# Substitutions in a minibinder against Trichoplax Mediator subunit 28

A phenylalanine on one of the target's helices stood out in the binding site, ringed by methionine, leucine, alanine and isoleucine side chains from an 81-residue, two-helix minibinder. The target was Mediator of RNA polymerase II transcription subunit 28 from Trichoplax. Nothing was measured at the bench: all structures and outcomes described here were computed predictions.

Target sequence: MSENLIDQLEDNLKDCVNCIGKKLGEEDLKVVTDKFIECSQRVEDYFLKYGITQNKVKNITYGDVAQLKDELERKELLLKRNLDKLTEYQSTLDQLHQQDLTKWKE

Starting binder: SEEEIEEALKELLNAAENALEIIKDMRELAKEIEELEKKDDDDDDDDEEEKILKKIIRVLIQSRPVFMNFLQKYIEMMMLL

Predicted structure:
């Protein structure tokens, strides 16, 4: 069970790197990064569950989880803002292309 | 610029290598945990469990900044394209 999650995490990392040479759309970028984040959280939860059973890891890990969760949320907000900007640029370019096409047909 | 893209790619690949090292450590740790779960309860080894708990803490503390740095470099690279 745990090896399958770690294999998935490695595969997601490789997929991210392999996609660098390809042109990805905004939805593909979000899909790839969301999969990596979700898989890494599942692996962390696996190790955290074991540590919580031992009590000792719970206190130390809980504080660090809160800090990294806050940083992840900040980076997710920045990613969302950048994706929104890309979508806005694409919409603007599509509008300009449509305007050029209608001018040509007139 | 091509120079900005080339530098960002170098940084991303370095971050990916660091992330792969963490994943390798996670895989080794998961094997250690599974071996402990197979032991009989009569052979309860508190020293071995404490060593594994310390490794779990170390891996979780190290992995989060490494994975976040990878995601940051990945997003920055894709924004340059």
């Amino acid at each position: 069970m745990s090896e399958n999650l770690i294999d998935q995490l490695e595969d997601n990392l490789k997929d991210c790197v392999n996609c660098i040479g390809k042109k990805l759309g905004e939805e593909d970028l979000k899909v790839v990064t969301d999969k990596f984040i979700e898989c890494s959280q599942r692996v962390e939860d696996y190790f955290l569950k074991y540590g919580i059973t031992q009590n000792k890891v719970k206190n130390i890990t809980y504080g660090d989880v809160a800090q990294l969760k806050d940083e992840l949320e900040r980076k997710e907000l920045l990613l969302k803002r950048n994706l929104d900007k890309l979508t806005e640029y694409q919409s603007t370019l599509d509008q300009l292309h449509q305007q050029d096409l209608t001018k040509w047909k007139e | 610029s091509e120079e900005e893209i080339e530098e960002a790619l170098k940084e991303l690949l370095n971050a990916a290598e660091n992330a792969l090292e963490i994943i390798k450590d996670m895989r080794e740790l998961a094997k250690e945990i599974e071996e402990l779960e197979k032991k009989d309860d009569d052979d309860d080894d508190d020293d071995e469990e404490e060593k594994i708990l310390k490794k779990i803490i170390r891996v979780l503390i190290q992995s989060r900044p490494v994975f976040m740095n990878f995601l940051q470099k990945y997003i920055e690279m894709m924004m340059l394209l």

That phenylalanine, target F47, belonged to a long nonpolar surface that also took in L9, L13, I20, L29 and F36. Salt bridges joined binder R27 to target D7 and E10, and binder R64 to target E44. Each mutant was built from and compared with the reference, meaning the best design up to that point.

## Y74F

Y74F, in the binder's second helix, was predicted to bind better than the starting design and became the reference. The tyrosine had touched target C16, L29 and T33 and hydrogen-bonded to the C16 backbone. Phenylalanine gave up the bond, kept those neighbours and added C19, while binder M77 picked up target I20. This largely nonpolar patch may have suited a side chain with no hydroxyl to bury.

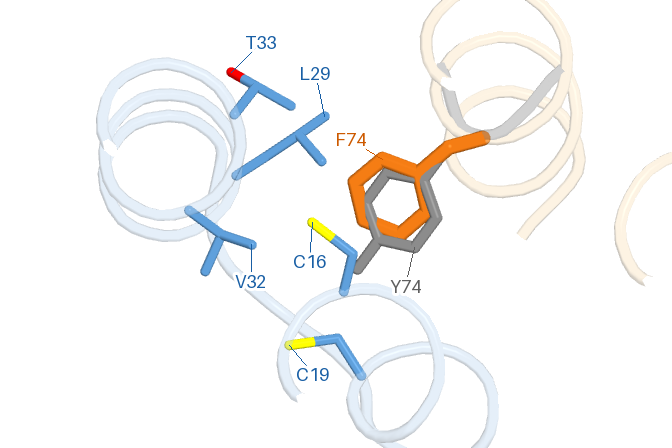
Y74F is shown with the old side chain in gray, the new one in orange, and target C16, C19, L29, V32 and T33 in blue. Each close-up shows one of several predicted models, with close polar atoms joined by dashes; some don't hold up in repeat predictions, and the text doesn't count them.

## D46E

D46E left predicted binding about the same and was not kept. Neither acid made a lasting contact with the target from this second-helix position, so the extra methylene apparently had little to act on.

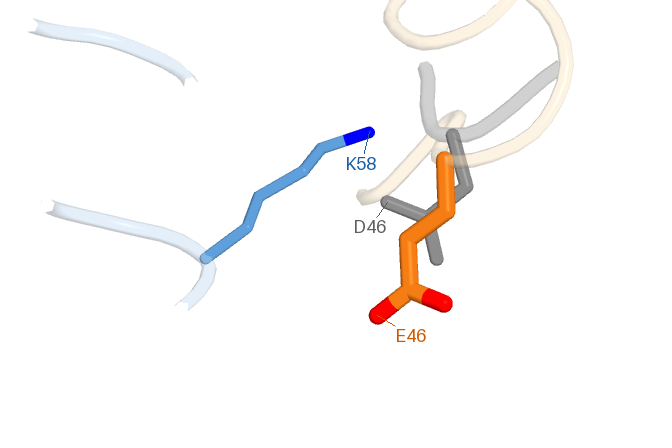
D46E is shown with target K58.

## L60K

The L60K mutant was predicted to bind worse and was dropped. From the second helix, leucine had rested against target E44 and L48, whereas lysine met L72 instead. The likely cost was replacing a branched hydrocarbon that fitted beside L48 with a flexible, charged chain.

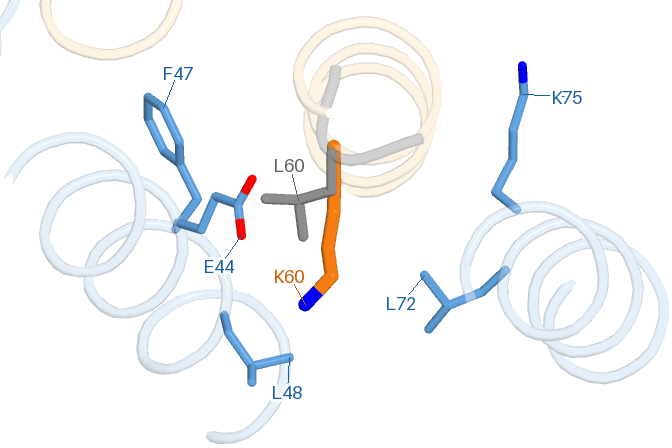
L60K is shown among target E44, F47, L48, L72 and K75.

## I61T

With I61T, one position along, the prediction hardly moved, and the reference stood. Isoleucine had lain against target E71 and K75; the smaller, polar threonine only grazed L68 and K75. A new salt bridge from binder R64 to target E76 may have offset the loss, or the old contacts may have mattered little.

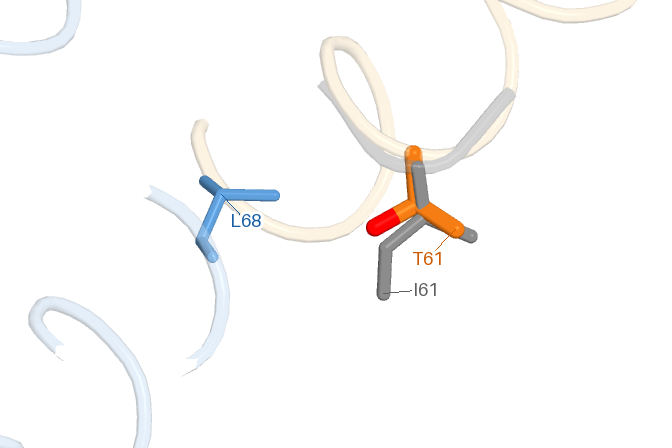
I61T is shown with target L68.

## A30G

A30G, in the first helix, was predicted to bind about as well as the reference and was set aside. Alanine had only brushed target S2, I6 and F47, and glycine still brushed S2 and F47. The methyl group seemed to contribute little, although glycine generally makes a helix less stable.

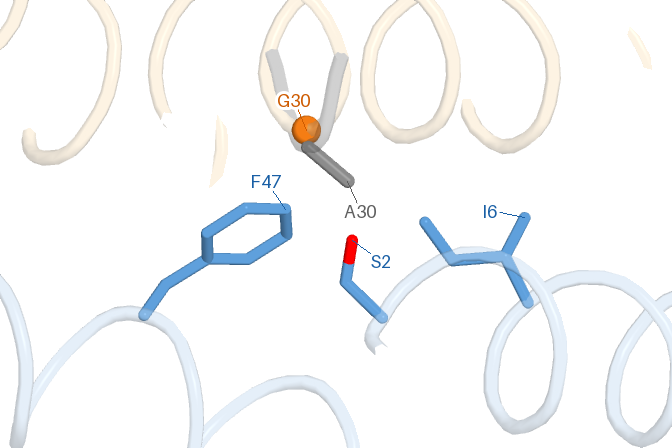
A30G is shown near target S2, I6 and F47.

## R64L

Predicted binding was worse for R64L, so arginine stayed. It had reached from the second helix to target E44 and L79, forming a salt bridge with E44. Leucine lay against target L72 and K75 instead, and binder I61 lost its contacts with target E71 and K75. The new packing probably could not make up for the charge pair.

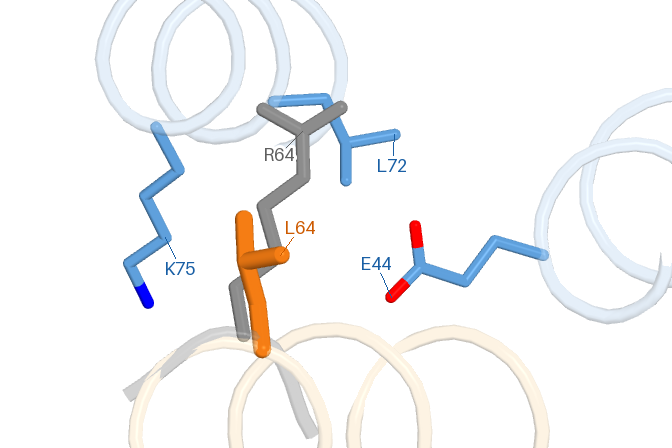
R64L is shown with target E44, L72 and K75.

## A19M

A19M was predicted to bind worse and was discarded. Alanine on the first helix had touched target L13, and methionine extended to L9 and F36 as well. The added contacts did not explain the decline, though a long side chain may have crowded a spot already served by binder F67 and F70.

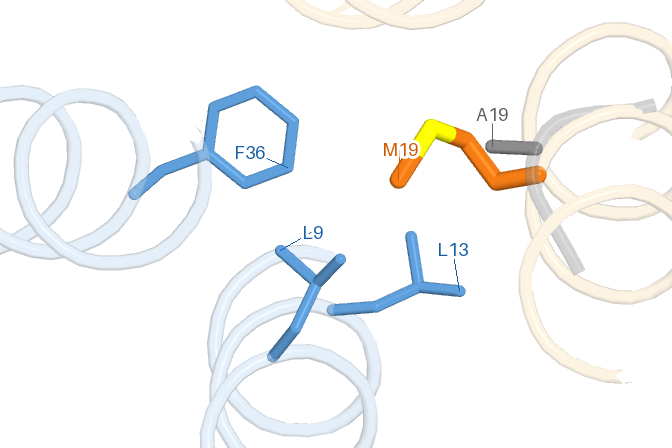
A19M is shown beside target L9, L13 and F36.

## Q72R

Q72R made no appreciable difference to predicted binding and was not adopted. Glutamine, on the second helix, had skimmed target Y89, and arginine found no consistent partner. A positive charge seemed to offer nothing here.

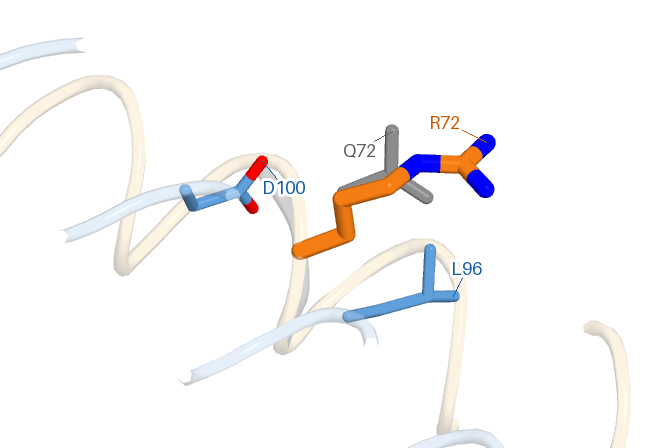
Q72R is shown with target L96 and D100.

## F74L/E76D

The double mutant F74L/E76D came out level with the reference in predicted binding, and neither substitution was retained. Leucine at binder position 74 held on to target C16 and L29 but exchanged C19 and T33 for I20. Shortening binder E76 to aspartate removed a faint contact with target Y89. The result suggested that position 74 did not strictly need a ring, although the two substitutions could have masked each other.

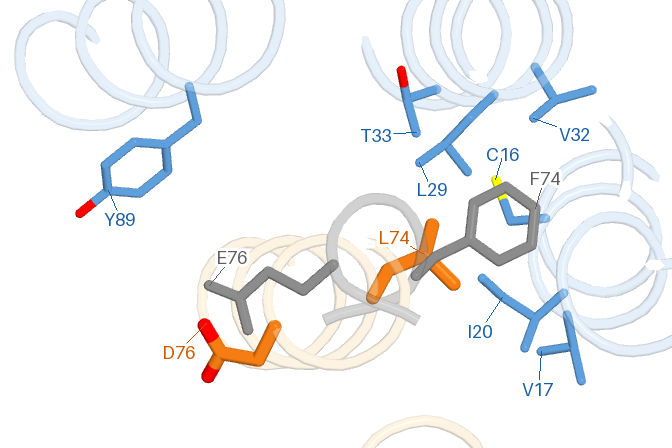
F74L/E76D is shown with target C16, V17, I20, L29, V32, T33 and Y89.

## E49L

E49L was predicted to bind better, and this mutant took over as the reference. Early in the second helix, glutamate had made only glancing contact with target Q54, whereas leucine settled against both Q54 and K58. Those residues have hydrocarbon stems beneath their polar tips, which plausibly gave leucine a surface to cover. The gain came despite losses elsewhere, including a hydrogen bond from binder E34 to target S2.

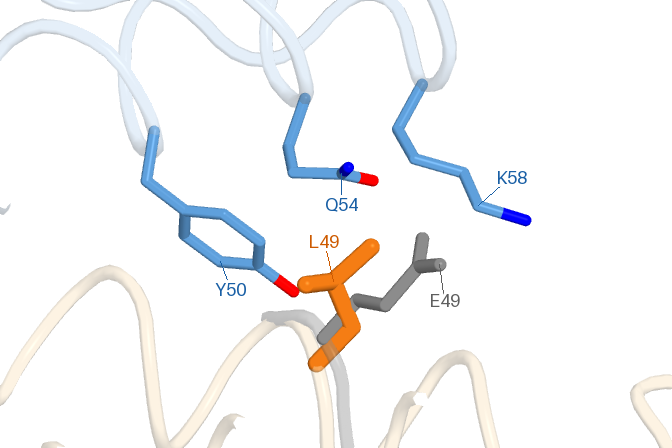
E49L is shown next to target Y50, Q54 and K58.

## K38A

Predicted binding was essentially unchanged by K38A, and lysine was kept. Neither residue engaged the target from this first-helix position, which fitted the lack of effect.

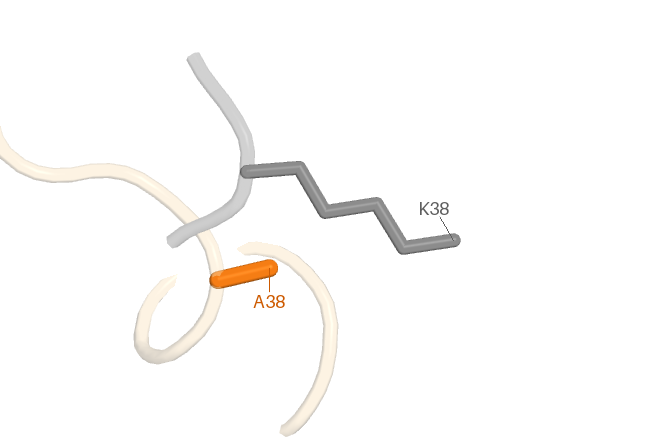
K38A is shown with no target residue near enough to draw.

## V59I

V59I was neutral in the prediction and went no further. Unlike its second-helix neighbour L60, binder position 59 had no persistent contact with the target as either valine or isoleucine.

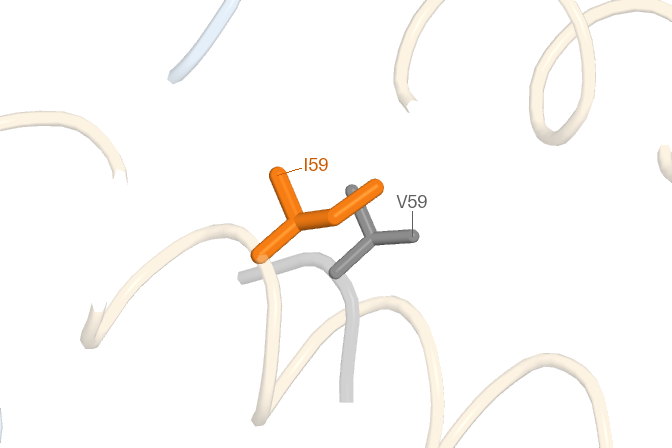
V59I is shown without target residues, none being close by.

## D47E

The D47E mutant was predicted to bind much like the reference, which remained in place. The position lay in an acidic stretch at the start of the second helix, and neither side chain held a contact with the target.

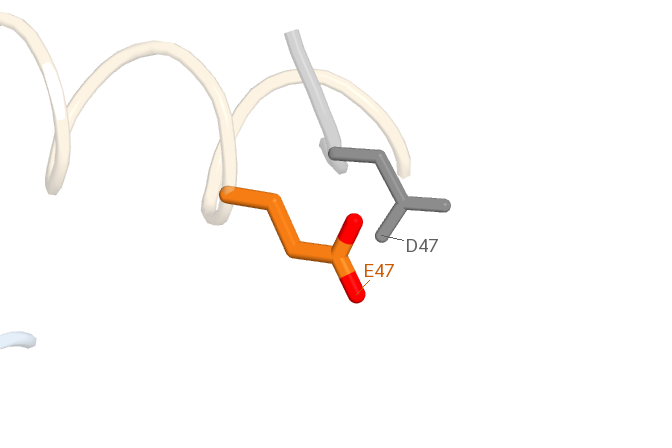
D47E is shown with the target too distant to appear.

## D47E/L81Q

Together, D47E/L81Q were predicted to bind better, and both passed into the reference. Binder E47 again stayed clear of the target. At the binder's C-terminus, leucine had leaned on target I20, while glutamine hydrogen-bonded to the backbone of G21 and K22 in the same target loop. Binder L9 also regained contact with I20. Because D47E alone had been neutral, L81Q was the probable source of the gain, its amide suiting a loop whose backbone groups were not tied up in a helix.

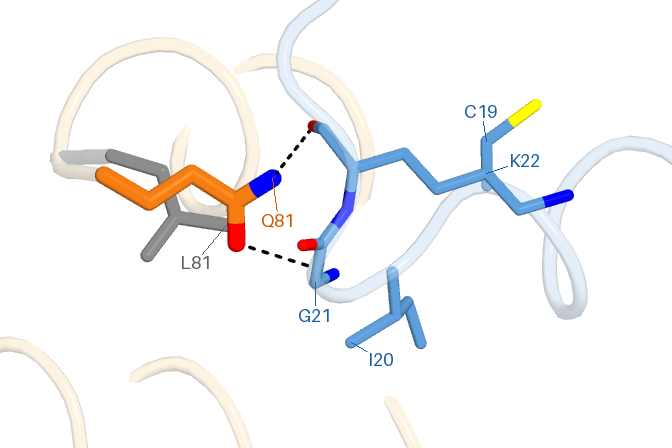
L81Q is shown with target C19, I20, G21 and K22.

## P65I

P65I was predicted to bind far worse and was rejected. Proline, within the second helix, had touched target L79; isoleucine met E71, L72 and K75, and the binder sat differently on the target. Binder M26 lost target V43 and F47, and binder L29 also lost F47. Proline often bends a helix, so it may have set a shape that let both binder helices reach their partners.

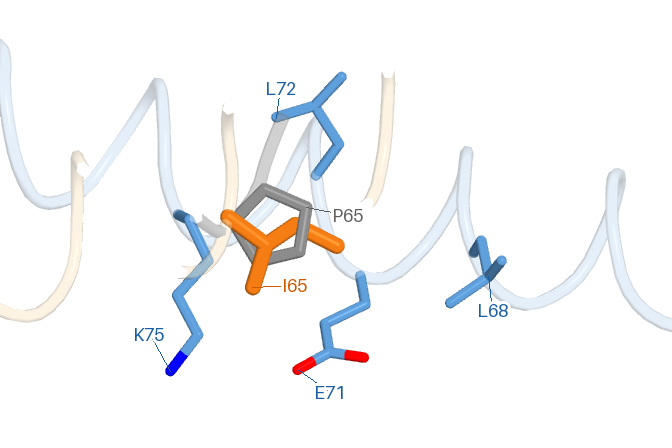
P65I is shown with target L68, E71, L72 and K75.

## F70V

For F70V the prediction was worse binding, and phenylalanine was retained. Its ring had spanned target L13, C16, V17 and F36 from the second helix, but valine reached only L13 and F36. The hydrogen bond from binder Q81 to target G21 also disappeared. Valine was probably too small to fill this hydrophobic space.

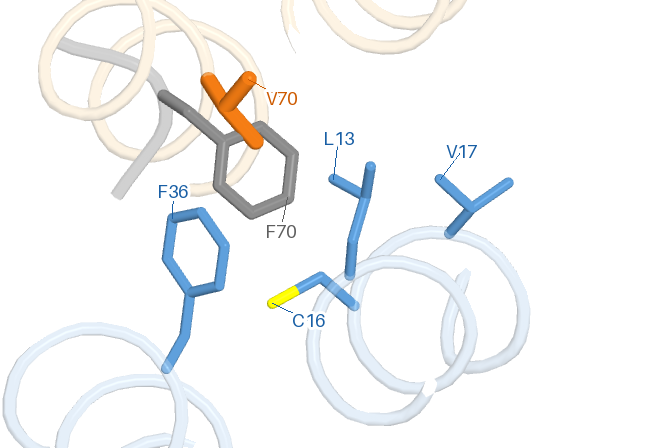
F70V is shown against target L13, C16, V17 and F36.

## The design carrying D47E/E49L/Y74F/L81Q

The best design overall carried D47E/E49L/Y74F/L81Q. It was predicted to bind far better than the starting binder, and its interface was modelled with confidence.

Final binder: SEEEIEEALKELLNAAENALEIIKDMRELAKEIEELEKKDDDDDDDEELEKILKKIIRVLIQSRPVFMNFLQKFIEMMMLQ

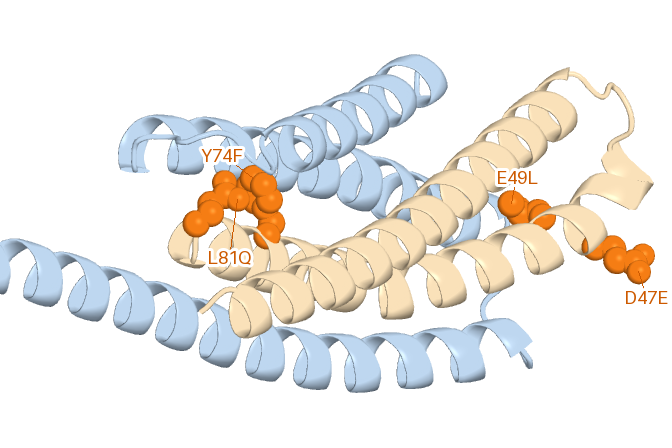
The whole final complex is shown with the target in pale blue, the binder in pale orange, and the D47E/E49L/Y74F/L81Q side chains as orange spheres.

## What the predictions favored

The predictions favored a long hydrophobic binder face. Binder M26, L29, I33 and I56 surrounded target F47, while binder L20, I23, F67 and L71 covered the stretch around target L9, L13 and F36, although none of these was varied. Among the tested binder positions, 70 did better with a large ring, 60 with leucine and 19 with a small side chain. Position 74 preferred phenylalanine to tyrosine, and leucine was tolerated there in a double mutant.

Around that core, the models favored leucine at binder position 49 against target Q54 and K58, glutamine at 81 for the backbone of the target loop, and arginine at 64 opposite target E44. The salt bridges from binder R27 to target D7 and E10 were also present in the final design, but were never tested.

Substitutions at binder positions with little or no target contact, such as 38, 46, 47 and 59, gained nothing on their own. The changes to avoid, by these predictions, were lysine at 60, added bulk at 19, a small side chain at 70, loss of the salt bridge at 64 and, most of all, exchanging the proline at 65 for isoleucine.